# Redesigning a minibinder for a CENP-V/GFA domain protein

The starting design is a 63-residue minibinder that lays a strand and a helix against its target, a bacterial CENP-V/GFA domain-containing protein. All structures here are models, and the effects on binding are computed estimates that no experiment has tested.

Target sequence: MNWNTTCHCGAVSVRLAKAPEEIAECNCSLCFSHGILWSYMSPRDVVIEGATRTYNRADRENPNSDLHFCATCGCTTHWSATAGLIERMGGEVDMMGVNMRLFDPAQLSGLKLSFPDGRGWSGEGPWGYAREHEVMR

Starting binder sequence: NTRDYYFIFRGNTVLMRVVDGYIYVFQGGRQFVKLKKKSDSLDDMIKQAKKAAKAYNDLMAER

Here is the predicted structure of the unmutated complex.
């Protein structure tokens, strides 16, 4: 199966070297307001081409991620580690998120769907889920 | 030679994998960072890994 797609206008392309295993629908205000479905993976496995702009978490003092969107049509494409996070870690950040809403819904069929409770998780205790895992249909 | 250390950070298991001069921090079943080891001290390596664990939690949660 070919894991290539673009934003709505075609200006930004996304190519995955590996089939994703799982999709996460996080309910935090950022993810919910943008309607994002994340798949987390290594940047080594993702090629993004085209012009994006970023939203750096304005509500954070030292944000760790930039949310990318197409400079033309506004589609959220991915998040990437900020320069600040890379500097603070003194190493390589080997994780990014790809917005799986850019792919054909039929192509997502059969993937595990989880519902992380980003809105309700206090930052303490085990990472929880808002509801039971499903399979994308 | 690989050495794996598990510790709890804010209620979640973190895997710190030490290979050669690097520390790999795994959270949520995924490798999050590859860090250059600053010290051979276990306490210092755990301190580096805890900083990564905090960053992971910050990325995955709304504050």
């Amino acid at each position: 199966m070919n894991w290539n797609t673009t934003c709505h206008c075609g200006a930004v392309s996304v190519r995955l070297a590996k089939a994703p295993e799982e999709i996460a629908e996080c309910n935090c205000s950022l993810c919910f307001s943008h309607g994002i479905l994340w798949s987390y993976m290594s940047p080594r496995d993702v090629v993004i081409e085209g012009a994006t702009r970023t939203y750096n978490r304005a509500d954070r003092e030292n944000p760790n991620s930039d949310l990318h969107f197409c400079a033309t049509c506004g589609c959220t494409t991915h998040w990437s580690a900020t320069a600040g996070l890379i500097e603070r870690m003194g190493g390589e950040v080997d994780m990014m998120g790809v917005n799986m809403r850019l792919f054909d819904p039929a192509q997502l069929s059969g993937l595990k769907l989880s519902f992380p409770d980003g809105r309700g998780w206090s930052g303490e205790g085990p990472w929880g889920y808002a509801r039971e895992h499903e399979v994308m249909r | 030679n690989t050495r794996d250390y598990y510790f709890i950070f804010r209620g979640n298991t973190v895997l710190m994998r030490v290979v050669d001069g690097y520390i790999y921090v795994f959270q949520g079943g995924r490798q999050f960072v590859k860090l250059k080891k600053k010290s051979d001290s276990l306490d210092d390596m755990i301190k580096q890994a805890k900083k990564a664990a905090k960053a992971y939690n910050d990325l995955m949660a709304e504050r």

The binder's fourth strand runs along a target loop, with F32 and K34 forming backbone hydrogen bonds to target D94 and E92. The helix sets L59 against target W79, and M60 against target Y40 and W127. Binder R10 and N12 hold a second target loop around G125, while E62 in the tail reaches target C28 and S29.

## N12M, A52M and M60S

What happens when N12M, A52M and M60S come together? On the second strand, N12 hydrogen-bonds to the backbone of target G125 and W127. In the helix, A52 grazes target M89, and M60 rests against target Y40 and W127.

The design scores far below the start, and the model cannot place it reliably. Lost hydrogen bonds, crowding at position 52 and reduced packing at position 60 could each contribute.

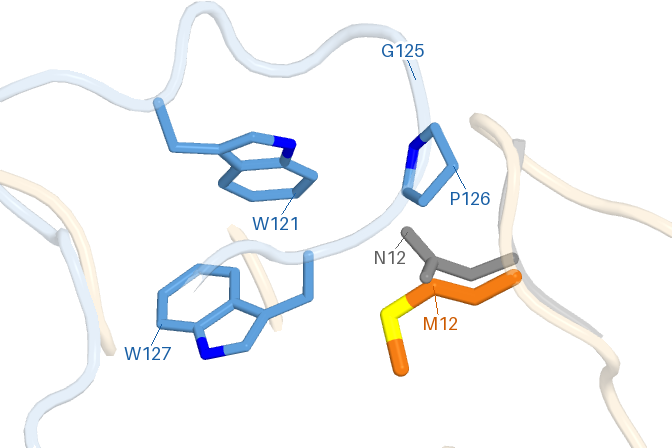
N12M overlaid on the earlier pose, with the old side chain gray, the new one orange, and target W121, G125, P126 and W127 blue. Each close-up shows one of several predicted models, with close polar atoms joined by dashes; only those that persist from model to model count as bonds in the text.

## R10H, V33L and K36Y

How does the binder respond to R10H, V33L and K36Y? Loop residue R10 lies against target E124 and shares a backbone hydrogen bond with G125. On the fourth strand, V33 touches target M89 and V93, while K36 only brushes target G90.

Predicted affinity is much lower, with no dependable binding arrangement. Histidine may suit the acidic target E124 less well than arginine does, but its effect cannot be separated from the others.

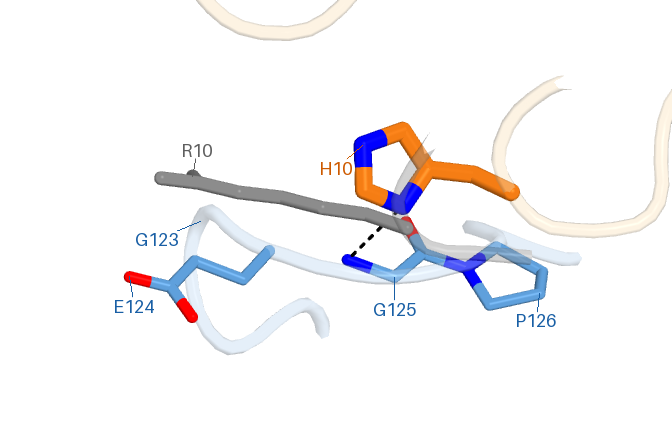
R10H beside target G123, E124, G125 and P126.

## R10T, N12I and V33K

What about R10T, N12I and V33K? R10 and N12 both hold the target loop around G125, and V33 sits against target M89 and V93.

This design ranks far worse than the start, and its position on the target is uncertain. It may disturb two patches at once, removing polar groups from one and bringing a charge to the hydrophobic surface of the other.

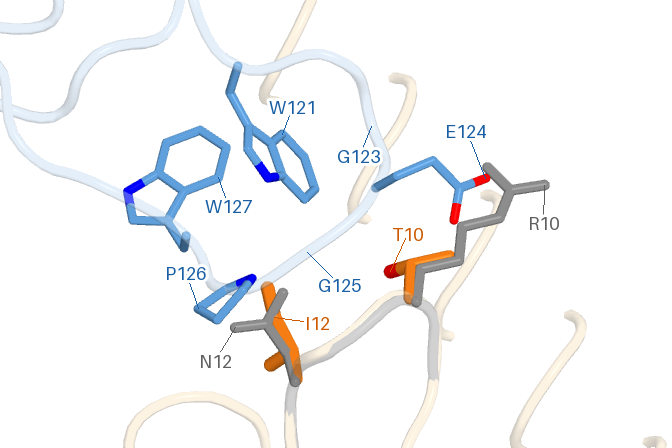
N12I and R10T overlaid on the earlier pose, near target W121 and G123 through W127.

## F32D

What does F32D do on its own? F32 pairs its backbone with target D94 and leans on target M95.

The substitution is predicted to weaken binding greatly, and no convincing complex emerges. Aspartate can make the same backbone bond, so the likely trouble is the side chain, which gives up hydrophobic contact and adds negative charge near an acidic target loop.

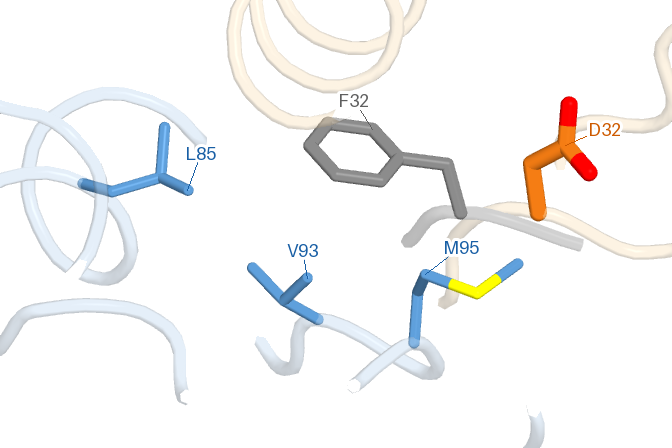
F32D with target L85, V93 and M95.

## N12I

How does N12I fare alone? The original asparagine touches target P126 and hydrogen-bonds to the backbone on either side of it.

The design scores below the start and cannot be placed with confidence. Isoleucine's side chain cannot form hydrogen bonds, nor can the methionine tried earlier replace an amide, which suggests this position benefits from asparagine's polar tip.

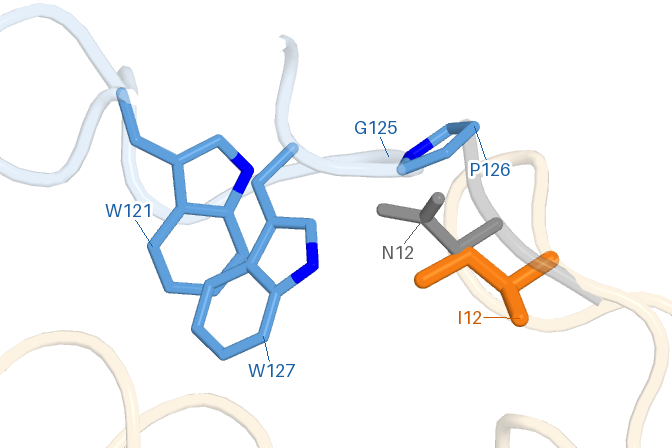
N12I beside target W121, G125, P126 and W127.

## F32M, A61E and E62Q

What follows from F32M, A61E and E62Q? F32 contacts target D94 and M95. A61, at the helix end, touches target W121 and bonds through its backbone to target R60, while E62 hydrogen-bonds to target S29 and G118.

The predicted effect is strongly negative, and the binding mode is unresolved. An aromatic ring disappears and a negative charge moves along the chain, so no single cause stands out.

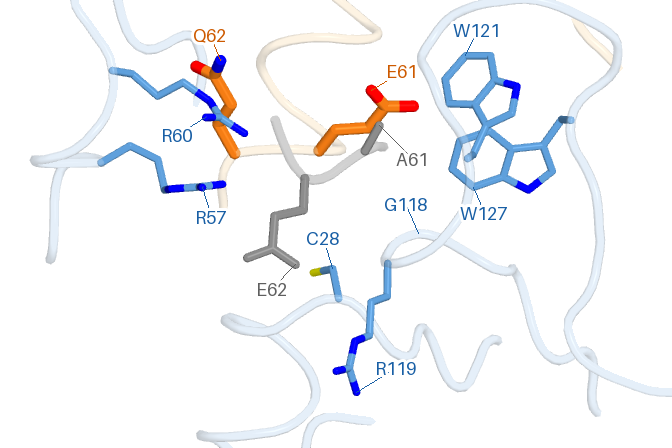
E62Q and A61E overlaid on the earlier pose, among target residues including C28, R57, R60 and W121.

## A52E

What does A52E alone change? The small helix alanine makes only glancing contact with target M89.

Predicted affinity is far lower than for the start, and the model finds no reliable fit. Together with the earlier design containing A52M, this hints that space is limited here. A charge beside the target's methionine may add to the cost.

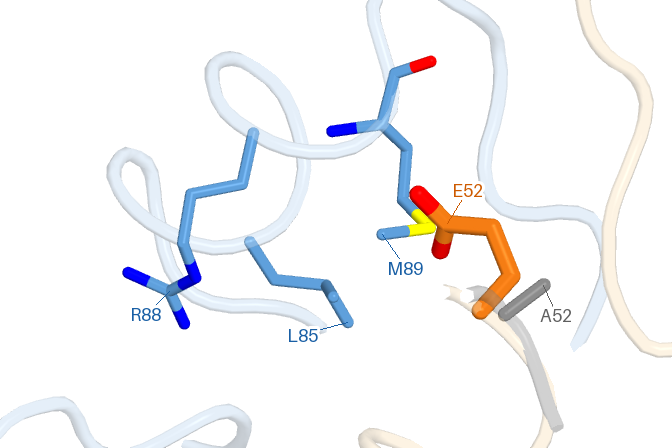
A52E overlaid on the earlier pose, near target L85, R88 and M89.

## G11I, R30T and Q31I

How do G11I, R30T and Q31I work together? Loop residue G11 skims target G125 and P126. On the fourth strand, R30 lies against target Y40 and M95, and Q31 hydrogen-bonds to target D94.

The design ranks far worse, without a trustworthy placement, so the start remains the best design so far. The binder loop may need glycine's flexibility, although the shorter reach at position 30 or the missing amide at 31 could also be responsible.

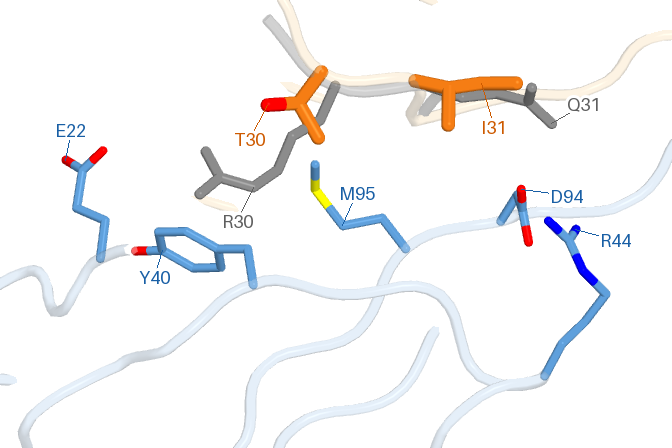
Q31I and R30T overlaid on the earlier pose, with target E22, Y40, R44, D94 and M95.

## M60F

What is the effect of M60F? This helix methionine rests against two aromatic target residues, Y40 and W127.

The substitution is predicted to strengthen binding greatly. F60 keeps both contacts and adds target M95 and W121, while the backbones of binder D58 and E62 gain hydrogen bonds to target R60 and R57, respectively. A broad, rigid ring probably fills this aromatic patch better than a flexible chain. This becomes the best design so far, and M60F is carried forward.

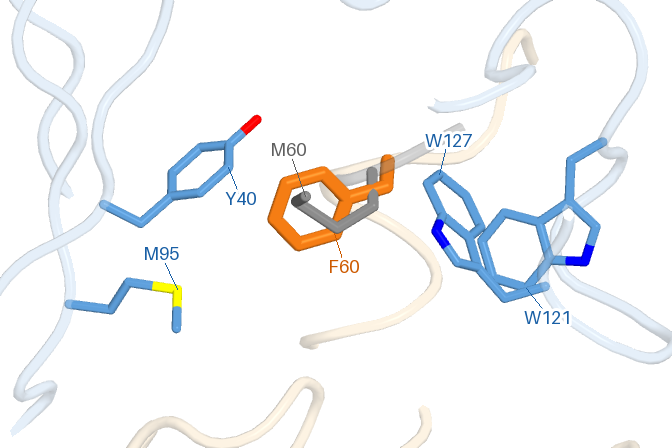
M60F among target Y40, M95, W121 and W127.

## R30K

Does it matter if R30K exchanges one positive residue for another? In the M60F design, R30 touches target Y40 and M95 and hydrogen-bonds to the Y40 backbone.

The result scores below the best design so far. Lysine keeps both neighbors but loses the hydrogen bond, suggesting that arginine's head group offers more than charge. Elsewhere, F60 loses contact with target W121, and binder N57 and E62 lose their bonds to target G123 and R57.

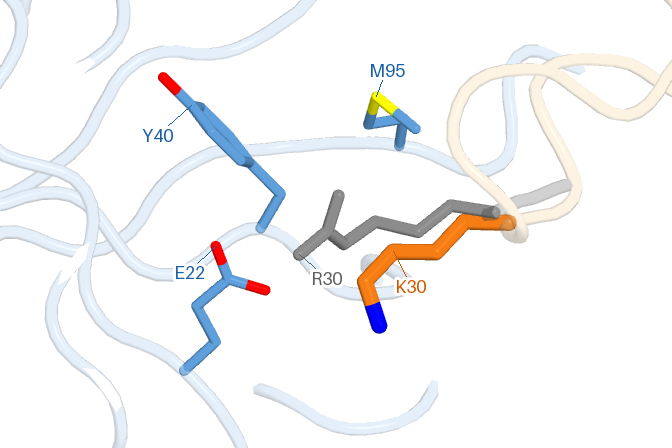
R30K beside target E22, Y40 and M95.

## F32A, A55Y and R63Y

What comes of F32A, A55Y and R63Y? F32 now touches target V93 and M95, and helix residue A55 sits against target M89. The backbones of A55 and the terminal R63 bond to target N64 and R60, respectively.

Predicted affinity is much lower, and the complex is poorly defined. Removing the F32 ring is a plausible cause, given F32D, but a bulky tyrosine at position 55 could also crowd the interface.

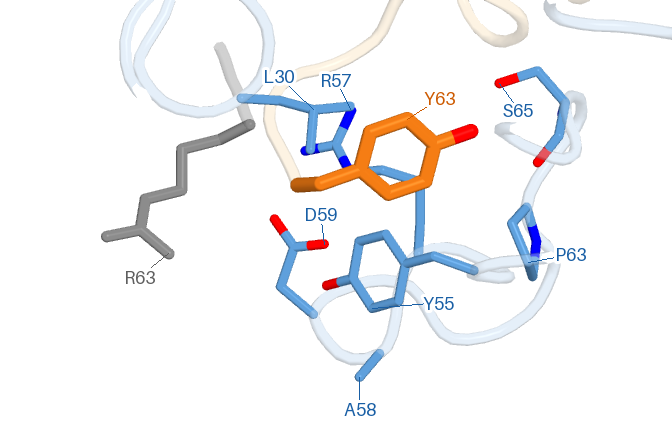
R63Y overlaid on the earlier pose, near target residues including L30, Y55, R57 and P63.

## G11Y, Y56R and A61G

Where do G11Y, Y56R and A61G lead? G11 lightly touches target G125 and P126. In the helix, Y56 meets target M95, and the A61 backbone bonds to target R60.

This design scores far below the best design so far, leaving no reliable contacts to inspect. Possible costs include a constrained loop, a charge against hydrophobic surface and a helix end loosened by glycine.

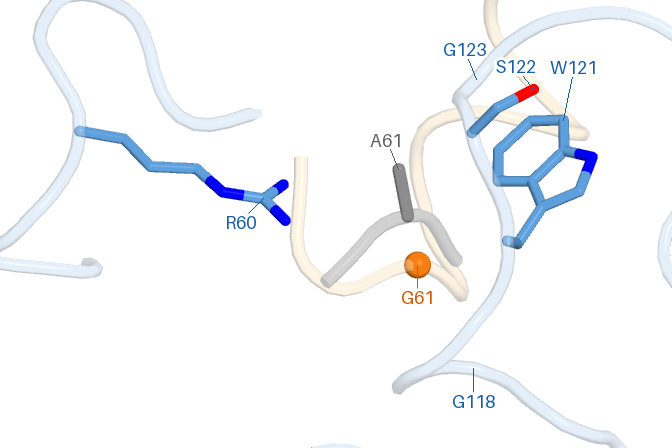
A61G with target R60, G118, W121, S122 and G123.

## Y56K

What if the only substitution is Y56K? The tyrosine lies against target M95.

The predicted effect is negative. Lysine still reaches target M95, but F60 loses target W121, and the bonds from binder N57 and E62 to target G123 and R57 disappear. The aromatic ring may help seat this part of the helix in a way that a flexible, charged chain does not.

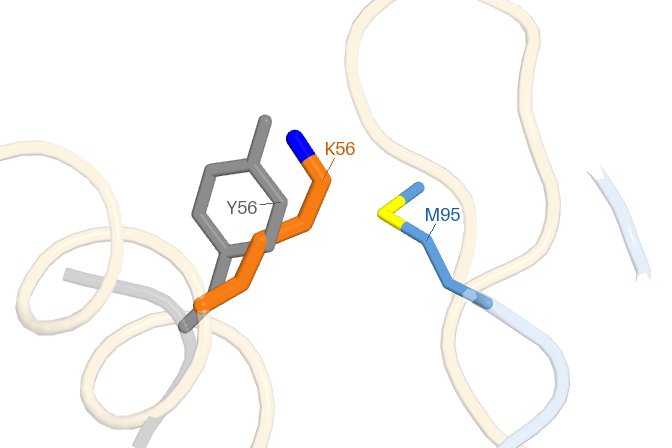
Y56K beside target M95.

## L35G

How does L35G affect the fourth strand? L35 makes hydrophobic contact with target M89.

The design ranks far worse than the best design so far, and its docking is uncertain. Glycine removes the side chain and generally makes strands less stable, so both the contact and the binder's own structure may suffer.

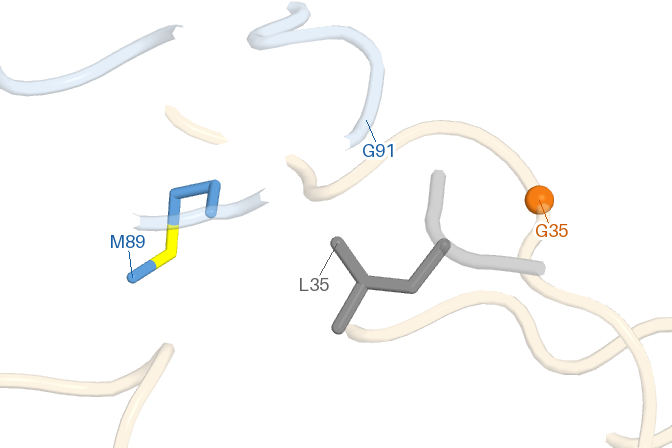
L35G overlaid on the earlier pose, near target M89 and G91.

## N57M, L59Y and A61D

What do N57M, L59Y and A61D do to the helix face? N57 touches target W121 and bonds to the G123 backbone. L59 nestles against target N64, S65 and W79, and the A61 backbone bonds to target R60.

Together they are predicted to weaken binding. Y59 keeps leucine's contacts and adds a hydrogen bond to target W79, and D61 touches target W121. However, M57 loses the bond to target G123 and hardly reaches W121, and contacts shift along the fourth strand. The losses at position 57 may outweigh the gains, though this design cannot isolate them.

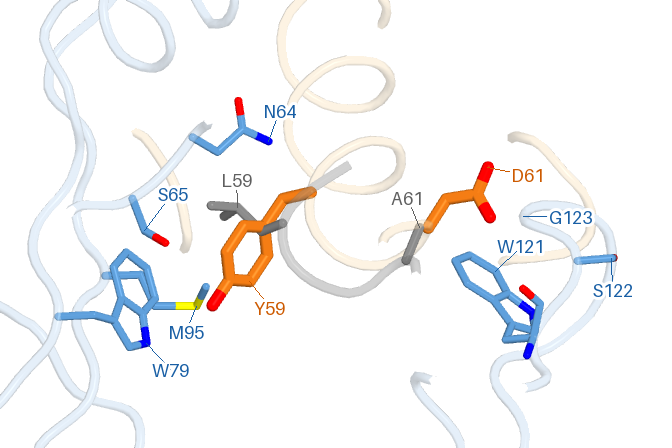
L59Y and A61D among target residues including N64, S65, W79 and W121.

## N57D

What difference does N57D make? Asparagine, nearly the same shape as aspartate, contacts target W121 and hydrogen-bonds to the backbone of target G123.

Predicted affinity is lower. D57 still touches target W121 but lacks the hydrogen bond, probably because aspartate, like methionine, has no side-chain donor. E62 gains a backbone bond to target G118, while binder R10, N12 and F60 lose contacts with target E124, G125 and W121, respectively.

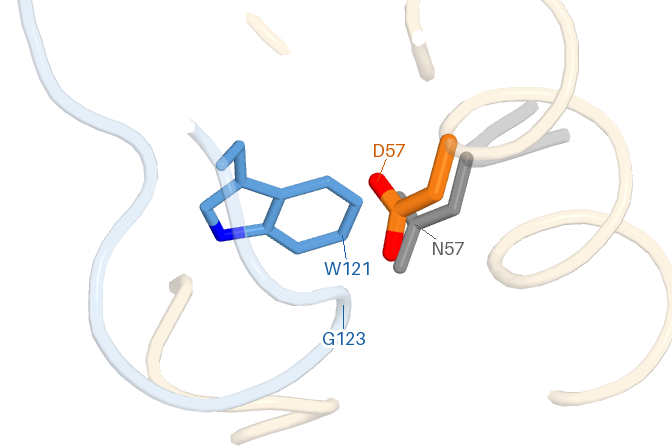
N57D beside target W121 and G123.

## G28N, Q31R and L59F

How does the combination of G28N, Q31R and L59F fare? Binder loop residue G28 has no consistent target contact, Q31 hydrogen-bonds to target D94, and L59 touches target N64, S65 and W79.

It scores above the best design so far, and all three substitutions are kept. R31 forms a salt bridge with target D94, despite lying near the positive target R44. F59 retains leucine's contacts and adds target L85, while N28 just grazes target W127.

Elsewhere, R10 gains a salt bridge to target E124 and a hydrogen bond to the G123 backbone. F32 trades target M95 for M89, and V33 and L35 lose target V93 and M89, respectively. Charge pairing and fuller hydrophobic packing are likely contributors, but no substitution can take the credit alone.

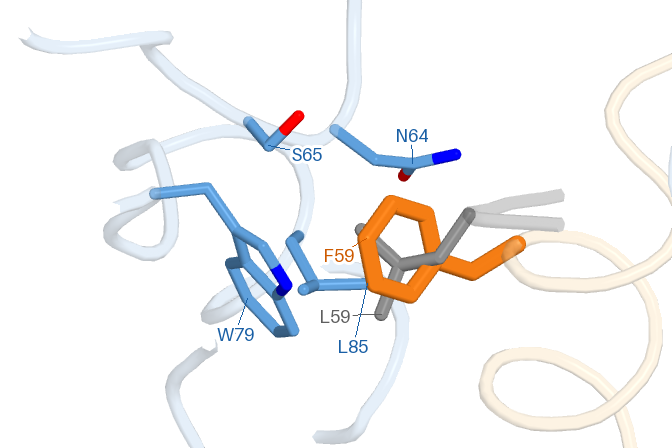
L59F against target N64, S65, W79 and L85.

## The design with G28N, Q31R, L59F and M60F

The best design overall carries G28N, Q31R, L59F and M60F. It ranks far better than the start, and its interface is modeled with confidence.

Final binder sequence: NTRDYYFIFRGNTVLMRVVDGYIYVFQNGRRFVKLKKKSDSLDDMIKQAKKAAKAYNDFFAER

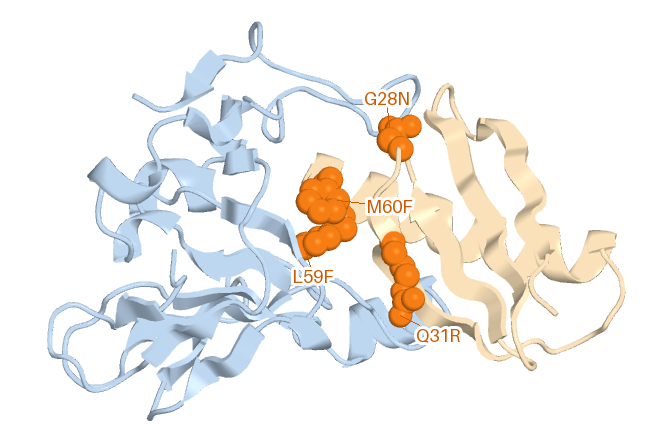
The whole final complex, with the target pale blue, the binder pale orange and the side chains that differ from the start as orange spheres.

## What this target wants from a binder

The predictions favor a helix with an aromatic face. The clearest case is phenylalanine at binder position 60, against target Y40, M95 and W127. Tyrosine is preferred to lysine at 56, and phenylalanine at 59 fits near target W79 and L85, though it is tested only in combination. Alanine appears to suit position 52 and, less certainly, 55, both beside target M89.

Along the fourth strand, the models favor backbone pairing with target E92 and D94, supported by hydrophobic side chains at 32, 33 and 35. Arginine is preferred to lysine at 30, and arginine at 31 can pair with target D94. Near the target loop from W121 to W127, the favored binder residues are asparagine at 12 and 57 and, more tentatively, arginine at 10.

The predictions argue against placing charges at the hydrophobic contacts of positions 32, 52 and 56, stripping position 35 to glycine, or replacing those two asparagines with side chains that cannot donate a hydrogen bond.